Designing a minibinder against an HPr phosphocarrier protein

The target is an HPr family phosphocarrier protein from Bacillaceae. Its binding site is a largely helical surface, with a hydrophobic patch bordered by polar and charged side chains.

Target sequence: MTIKEEQILCQKLTHEAIIKLVEKANEFDSNVLVETHHKRLNAKSILSMAMFGGTNGNITIYASGKDSDDAVTALKTIFNNVNFSNVST

The binder has three helices and 66 residues, and starts as: SMVAARMERFIRYVQATARVAAAEIEAETGGGLSDDEVMRRTEARTERRGYSPTREMERFLRENHQ

Predicted starting complex, target first:
């Protein structure tokens, strides 16, 4: 129920990933942030995520709250599914 | 699929709206604001202009999340 942090190497946030991440993040009570390029984006805000989506590099997921472990796990799964499809290898 | 196509169209709409607002803010301030402050003002400006991308996404998901 505390803070959970997970760093993920991301090839690129696609528009599909952005929408799925925002949708999933809104299912949790925890605050959820995605940090990229020195910006911490509210993962529950489609405007924030859409504006800075499409970047690549390291992405850090932060979640703070009672369901923070579940939140980070769910977002990580979305990242892996979408990024893996793009890479194919 | 119609849902995937609508998601793509929606996100492009949000991006275009955000880019316009951010460009206006940077022009008005001469680029002297931090990125966080530009983002905050961008969100506020889009909300004041009549349509909230966040509310539109909530409506979209409600109509298509069946």
């Amino acid at each position: 129920m505390t803070i959970k942090e997970e760093q993920i190497l991301c090839q690129k946030l696609t528009h599909e990933a952005i929408i799925k991440l925002v949708e999933k993040a809104n299912e949790f009570d925890s605050n959820v942030l995605v940090e990229t390029h020195h910006k911490r984006l509210n993962a529950k805000s489609i405007l924030s995520m859409a504006m800075f989506g499409g970047t690549n590099g390291n992405i850090t997921i932060y979640a703070s709250g009672k369901d923070s472990d579940d939140a980070v796990t769910a977002l990580k799964t979305i990242f892996n599914n979408v990024n893996f499809s793009n890479v194919s290898t | 699929s119609m849902v995937a196509a609508r998601m793509e169209r929606f996100i492009r709409y949000v991006q275009a709206t955000a880019r316009v607002a951010a460009a206006e803010i940077e022009a008005e301030t001469g680029g002297g604001l931090s990125d966080d402050e530009v983002m905050r003002r961008t969100e506020a400006r889009t909300e004041r202009r009549g349509y909230s991308p966040t509310r539109e996404m909530e409506r979209f998901l409600r109509e298509n999340h069946q």

Target I19, V22, I46, L47, A50, M51 and F52 form the patch, while H15, E16, E23, K39 and S48 supply the polar groups. Nothing here is measured in a lab: every structure and outcome is a computed prediction. Each mutant carries one or more swaps in the template, the best design so far, and is compared with it. A "position" always belongs to the binder.

1. Problem: Would E to N at position 8 strengthen the binder's grip? Solution: Yes, predicted binding strengthens, and this mutant becomes the template. On helix 1, both side chains hydrogen-bond to target H15, though only glutamate also packs against it. A shorter, neutral partner seems to suit this histidine.

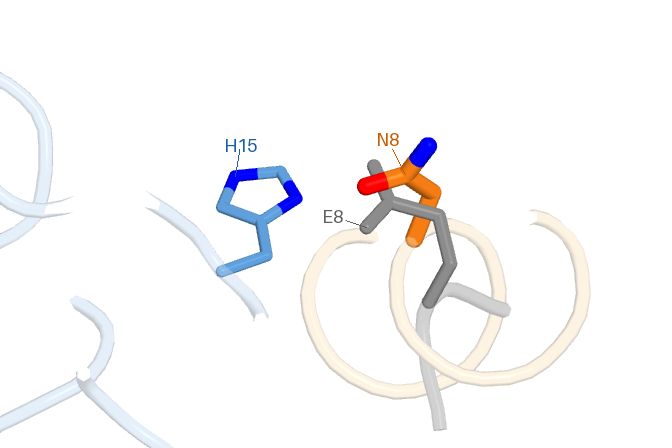
E to N at position 8 beside target H15, with the old side chain gray, the new one orange and target residues blue. Throughout, dashed lines are the polar contacts of just the one model drawn; the text follows the consensus of the predictions, so the two can differ.

2. Problem: True or false: with I to V at position 11, the binder no longer binds as well as the template. Solution: False; it is predicted to bind about as well, and the template stays. Although one carbon smaller, valine reaches from helix 1 to the same target residues, H15, I19 and A50.

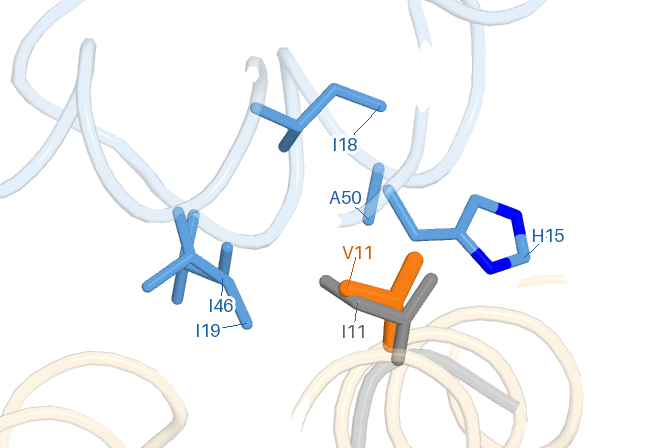
I to V at position 11, with target H15, I18, I19, I46 and A50.

3. Problem: Is F to N at position 10 a gain-of-affinity swap? Solution: No, predicted affinity falls sharply. The helix 1 phenylalanine rests against target I46, whereas the mutant cannot be placed reliably on the target. A small polar amide is probably a poor substitute for a ring covering hydrophobic surface.

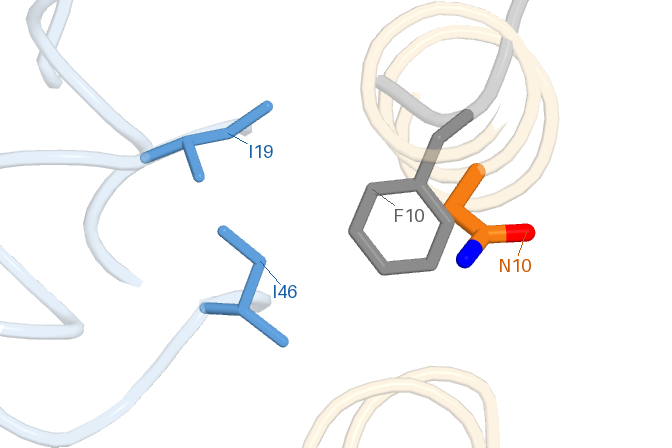
F to N at position 10, with target I19 and I46.

4. Problem: Would V to P at position 14, with T to M at position 46, tighten the grip? Solution: No, the modelled grip is far weaker. In the template, binder V14 meets target L47 and A50, and binder T46 on helix 2 also meets that leucine. The mutant has no dependable binding arrangement. Proline probably disrupts helix 1, though the pair does not isolate it.

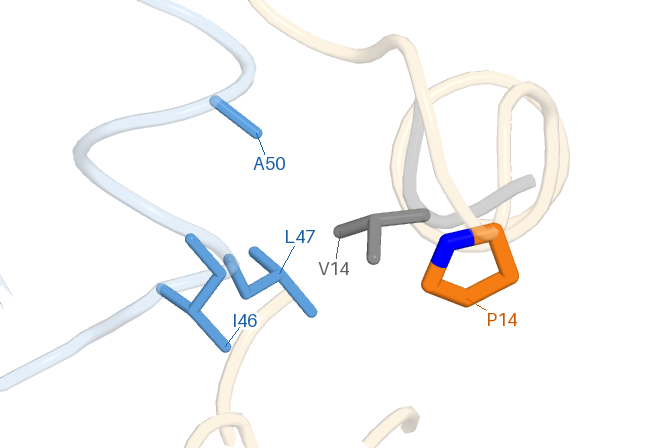
V to P at position 14, laid onto the template's pose, with target I46, L47 and A50.

5. Problem: True or false: with A to L at position 4 and T to M at position 46, the binder holds less well. Solution: False; predicted binding is far better, and both swaps enter the template. Position 4 goes from no steady contact to grazing target E16. Methionine keeps threonine's contact with target L47 and may cover it better, although binder E43 loses a hydrogen bond to target S45. Neither swap earns sole credit, but methionine's acceptance here further implicates proline in mutant 4.

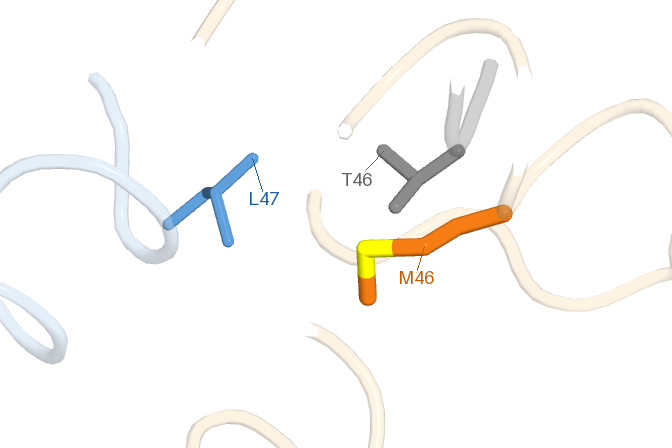
T to M at position 46, with target L47.

6. Problem: Do I to V at position 11, M to I at position 57 and L to H at position 61 raise affinity? Solution: No, computed affinity drops steeply, and no reliable pose emerges. On the template's helix 3, M57 lies against target I19, V22 and I46, and binder L61 against target E23. The valine is tolerated alone in mutant 2, so suspicion falls on the branched isoleucine, the polar histidine or the combination.

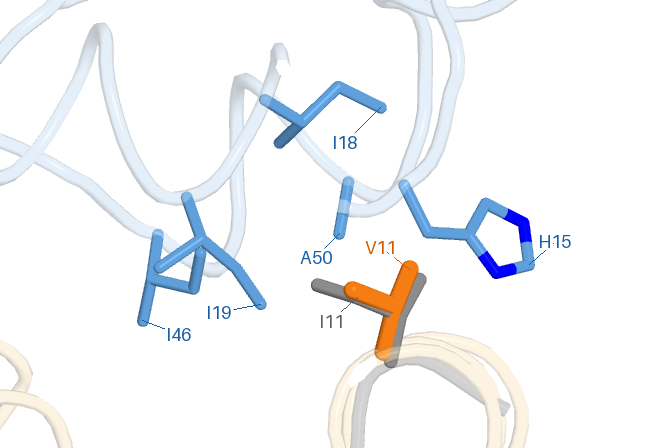
I to V at position 11, with target H15, I18, I19, I46 and A50.

7. Problem: Would A to M at position 22, with T to D at position 54, strengthen the grip? Solution: Yes, predicted binding strengthens, and both carry forward. Methionine brushes target M51 and F52 where alanine makes no steady contact, and binder Q15 gains packing against target M51. Position 54 on helix 3 only skims target I46 either way. Added hydrophobic reach is a plausible cause, but it is not tested separately.

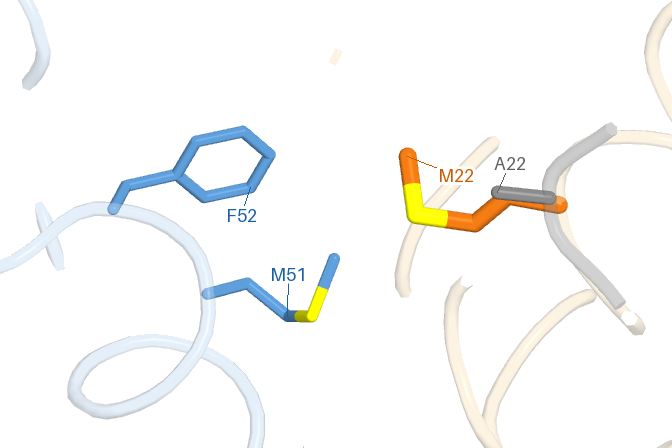
A to M at position 22, with target M51 and F52.

8. Problem: True or false: with I to F at position 11, the binder falls behind the template. Solution: True, it is predicted to bind far less well. The ring keeps target H15, I19 and A50 and adds I18, but binder L4, F10 and Q15 lose packing against target E16, I19 and A50, respectively. Extra bulk here seems to displace neighbouring contacts.

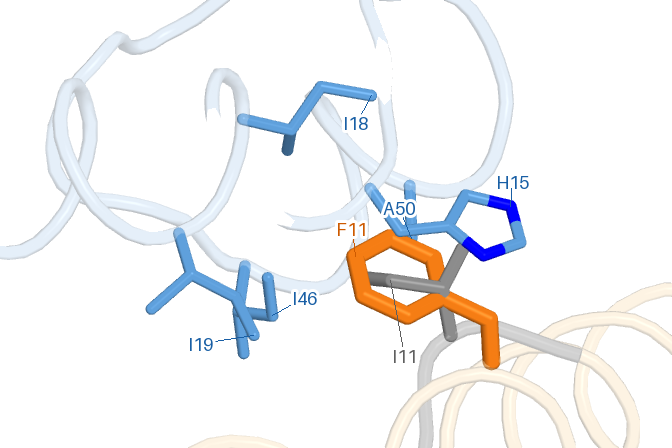
I to F at position 11, with target H15, I18, I19, I46 and A50.

9. Problem: Is M to F at position 57 a gain-of-affinity swap? Solution: No, predicted affinity is about unchanged, so methionine stays. Phenylalanine retains target I19, V22 and I46 and adds E23, while binder F10 loses target I19. This spot appears to have room for a ring without rewarding it.

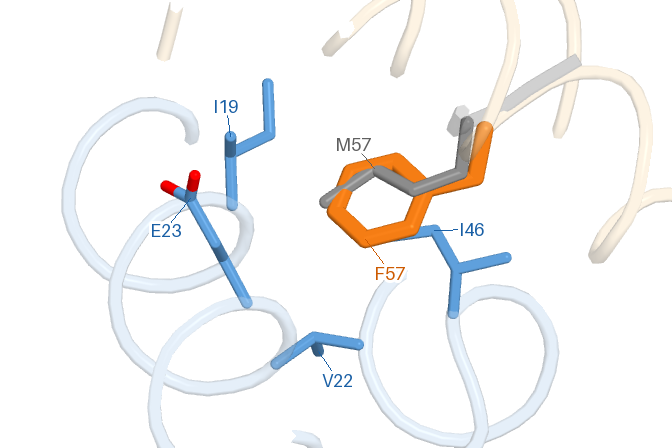
M to F at position 57, with target I19, V22, E23 and I46.

10. Problem: Would N to Y at position 8, with R to Q at position 12, improve the hold? Solution: No, the modelled hold weakens. Tyrosine leans on target H15 without asparagine's hydrogen bond, while position 12 only grazes that histidine before and after. The lost bond is the likelier cause.

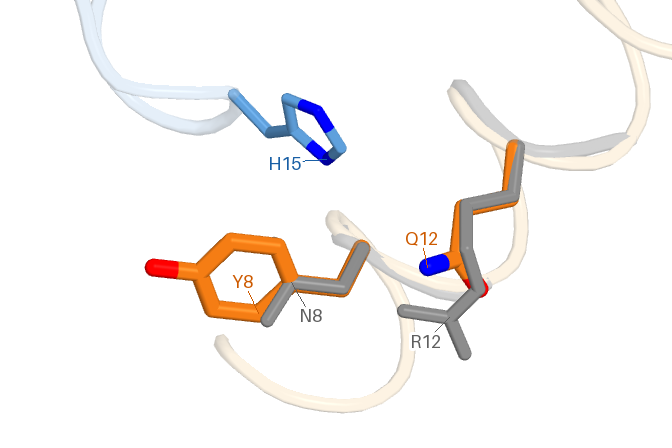
N to Y at position 8 and R to Q at position 12, with target H15.

11. Problem: True or false: with A to P at position 18 and D to R at position 35, binding suffers. Solution: True, predicted binding is much poorer, with no trustworthy placement. In the template, binder A18 sits against target M51, and binder D35 on helix 2 forms a salt bridge with target K39. Proline may distort helix 1, and arginine may repel the lysine; either could be responsible.

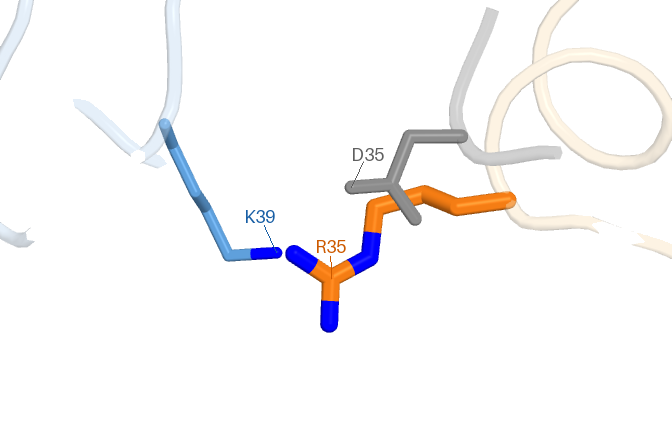
D to R at position 35, laid onto the template's pose, with target K39.

12. Problem: Do F to W at position 10 and T to I at position 42 increase affinity? Solution: No, they greatly reduce predicted affinity. Tryptophan keeps target I46 but loses I19, while position 42, previously without steady contact, brushes target L47 and M51. Despite new hydrogen bonds elsewhere, binder M7, Q15 and F60 each lose packing. The larger side chains may unsettle the fit.

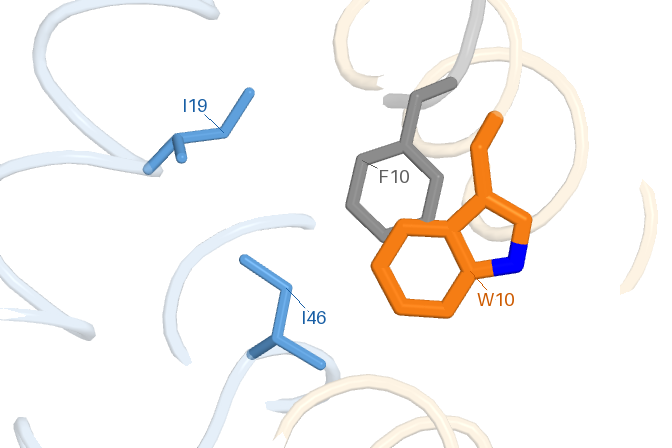
F to W at position 10, with target I19 and I46.

13. Problem: Would L to A at position 4, M to A at position 7 and V to L at position 14 strengthen the grip? Solution: Yes, predicted binding strengthens, and all three enter the template. Binder L14 adds target I46 to valine's partners, L47 and A50. Position 4 eases off target E16; position 7 keeps that contact and trades target I19 for H15. Binder M57 exchanges target I19 for E23. Less bulk at the edge and more in the centre may seat helix 1 better.

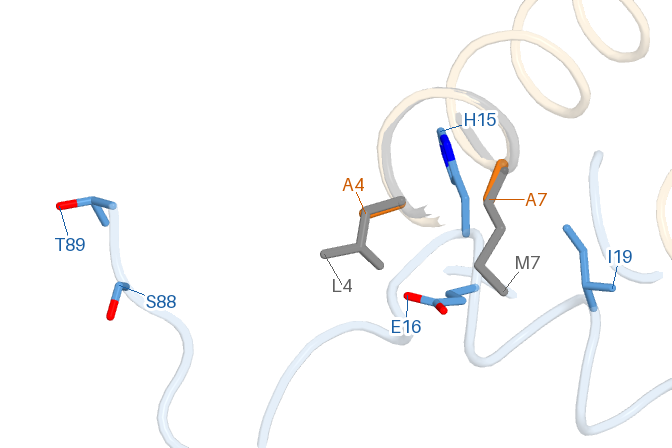
M to A at position 7 and L to A at position 4, with target H15, E16 and I19.

14. Problem: True or false: with A to W at position 7, D to E at position 35 and M to F at position 39, the binder loses ground. Solution: True, it is expected to bind far less well. Tryptophan adds target I19, glutamate preserves the bridge to target K39, and phenylalanine adds target S48 to L47 and F52. These contacts do not explain the loss.

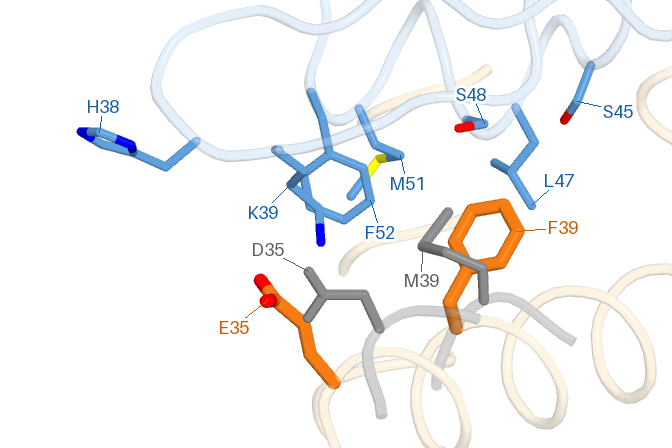
M to F at position 39 and D to E at position 35, with target K39, L47, S48 and F52.

15. Problem: Is A to M at position 7 a gain-of-affinity swap? Solution: No, it reduces predicted affinity. Methionine keeps target E16 but exchanges H15 for I19, which binder M57 also regains. This single reversal shows that alanine is preferred in this template, perhaps because it lets helix 1 settle near target H15.

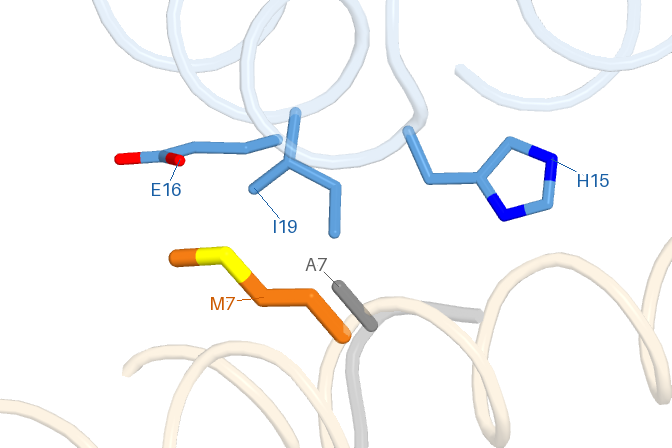
A to M at position 7, with target H15, E16 and I19.

16. Problem: Would A to N at position 7, Q to Y at position 15 and R to V at position 19 tighten the grip? Solution: No, the computed grip weakens greatly, and the binder shifts. Asparagine makes no steady contact, and valine gives up arginine's packing against target M51. Tyrosine hydrogen-bonds to target H15, replacing glutamine's bond to the backbone of target A50, while binder N8 loses its own bond to that histidine. The ring touches more of the patch, possibly forcing the shift.

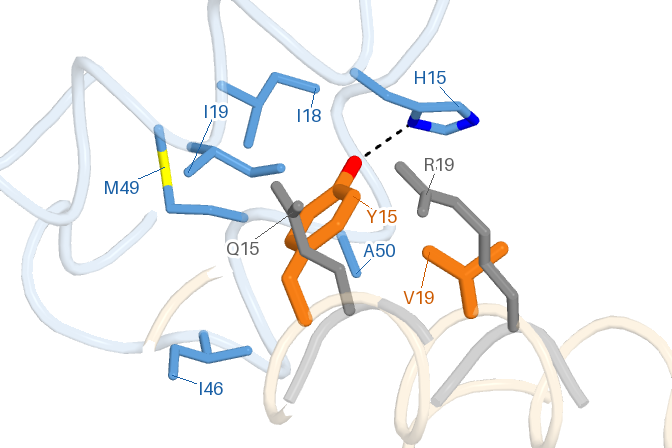
Q to Y at position 15 and R to V at position 19, with the old binder laid onto the new pose near target H15, I19, I46 and A50.

17. Problem: True or false: with R to Y at position 12 and A to N at position 18, the binder no longer matches the template. Solution: True, predicted binding is far weaker. Tyrosine makes fuller contact with target H15, and asparagine adds target L47 to M51, but binder M39 loses target F52. Placing a polar amide between hydrophobic side chains may be costly, though the tyrosine could contribute too.

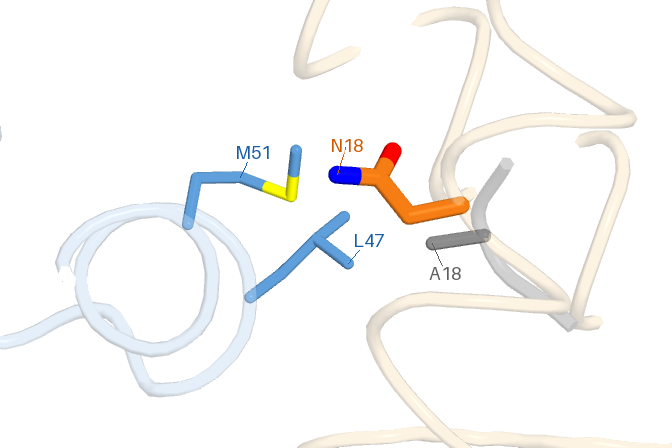
A to N at position 18, with target L47 and M51.

18. Problem: Do Q to E at position 15 and L to F at position 61 raise affinity? Solution: No, modelled affinity declines. Glutamate only skims target A50 and M51 and loses the backbone hydrogen bond, probably because it lacks glutamine's donor group. Position 61 still meets target E23. New contacts from binder R19 and M39 to target M51 apparently do not compensate.

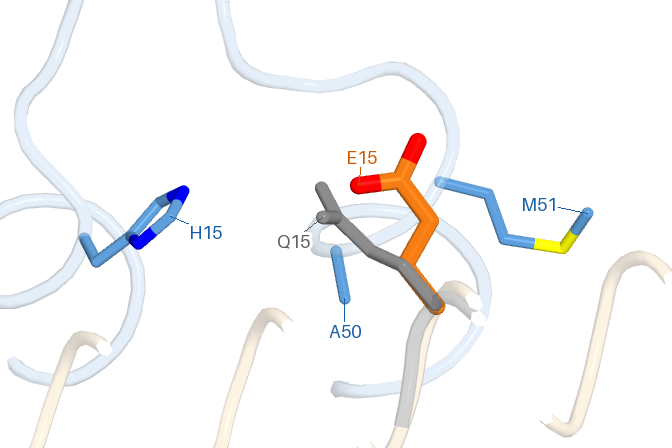
Q to E at position 15, with target H15, A50 and M51.

19. Problem: Would I to S at position 11, L to I at position 14 and A to Y at position 18 strengthen the grip? Solution: No, predicted binding is far weaker, in a different pose. Serine leaves the hydrophobic patch and bonds to the backbone of target K44. Position 14 retains only target L47, and position 18 moves from target M51 to I46 and A50. Reshaping this face of helix 1 probably spoils its match to the patch.

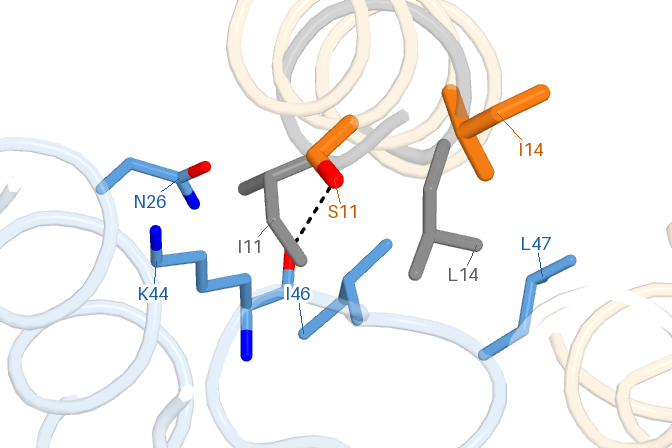
I to S at position 11 and L to I at position 14, with the old binder laid onto the new pose near target N26, K44, I46 and L47.

The best design is mutant 13, predicted to bind far better than the start, with a confidently modelled interface. Its new residues are A7, N8, L14, M22, M46 and D54.

Final sequence: SMVAARANRFIRYLQATARVAMAEIEAETGGGLSDDEVMRRTEARMERRGYSPDREMERFLRENHQ

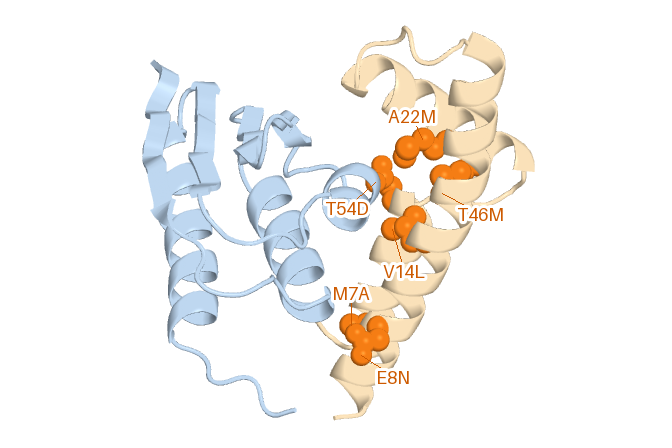
The final complex, with the target pale blue, the binder pale orange and side chains that differ from the start as orange spheres.

The predictions favor a hydrophobic face on binder helix 1, covering target I19, I46, L47, A50 and M51: phenylalanine at position 10, isoleucine or valine at 11, leucine at 14 and alanine at 18. Beside it, they favor alanine at 7, asparagine at 8 bonding to target H15, and glutamine at 15 bonding to the backbone of target A50. Methionines at 22, 39 and 46 cover target L47, M51 and F52, and an acid at 35 pairs with target K39. On helix 3, position 57 accepts methionine or phenylalanine, while binder F60 and L61 meet target I19 and E23. Support for the choices at 14, 15, 18, 22, 35, 39 and 46 comes only from combined swaps.

The predictions argue against proline in helix 1, polar residues on its hydrophobic face, extra bulk at 7, 10 or 11, and probably a positive charge facing target K39. They favor side chains that fit while preserving their neighbours' contacts over those that simply touch more of the target.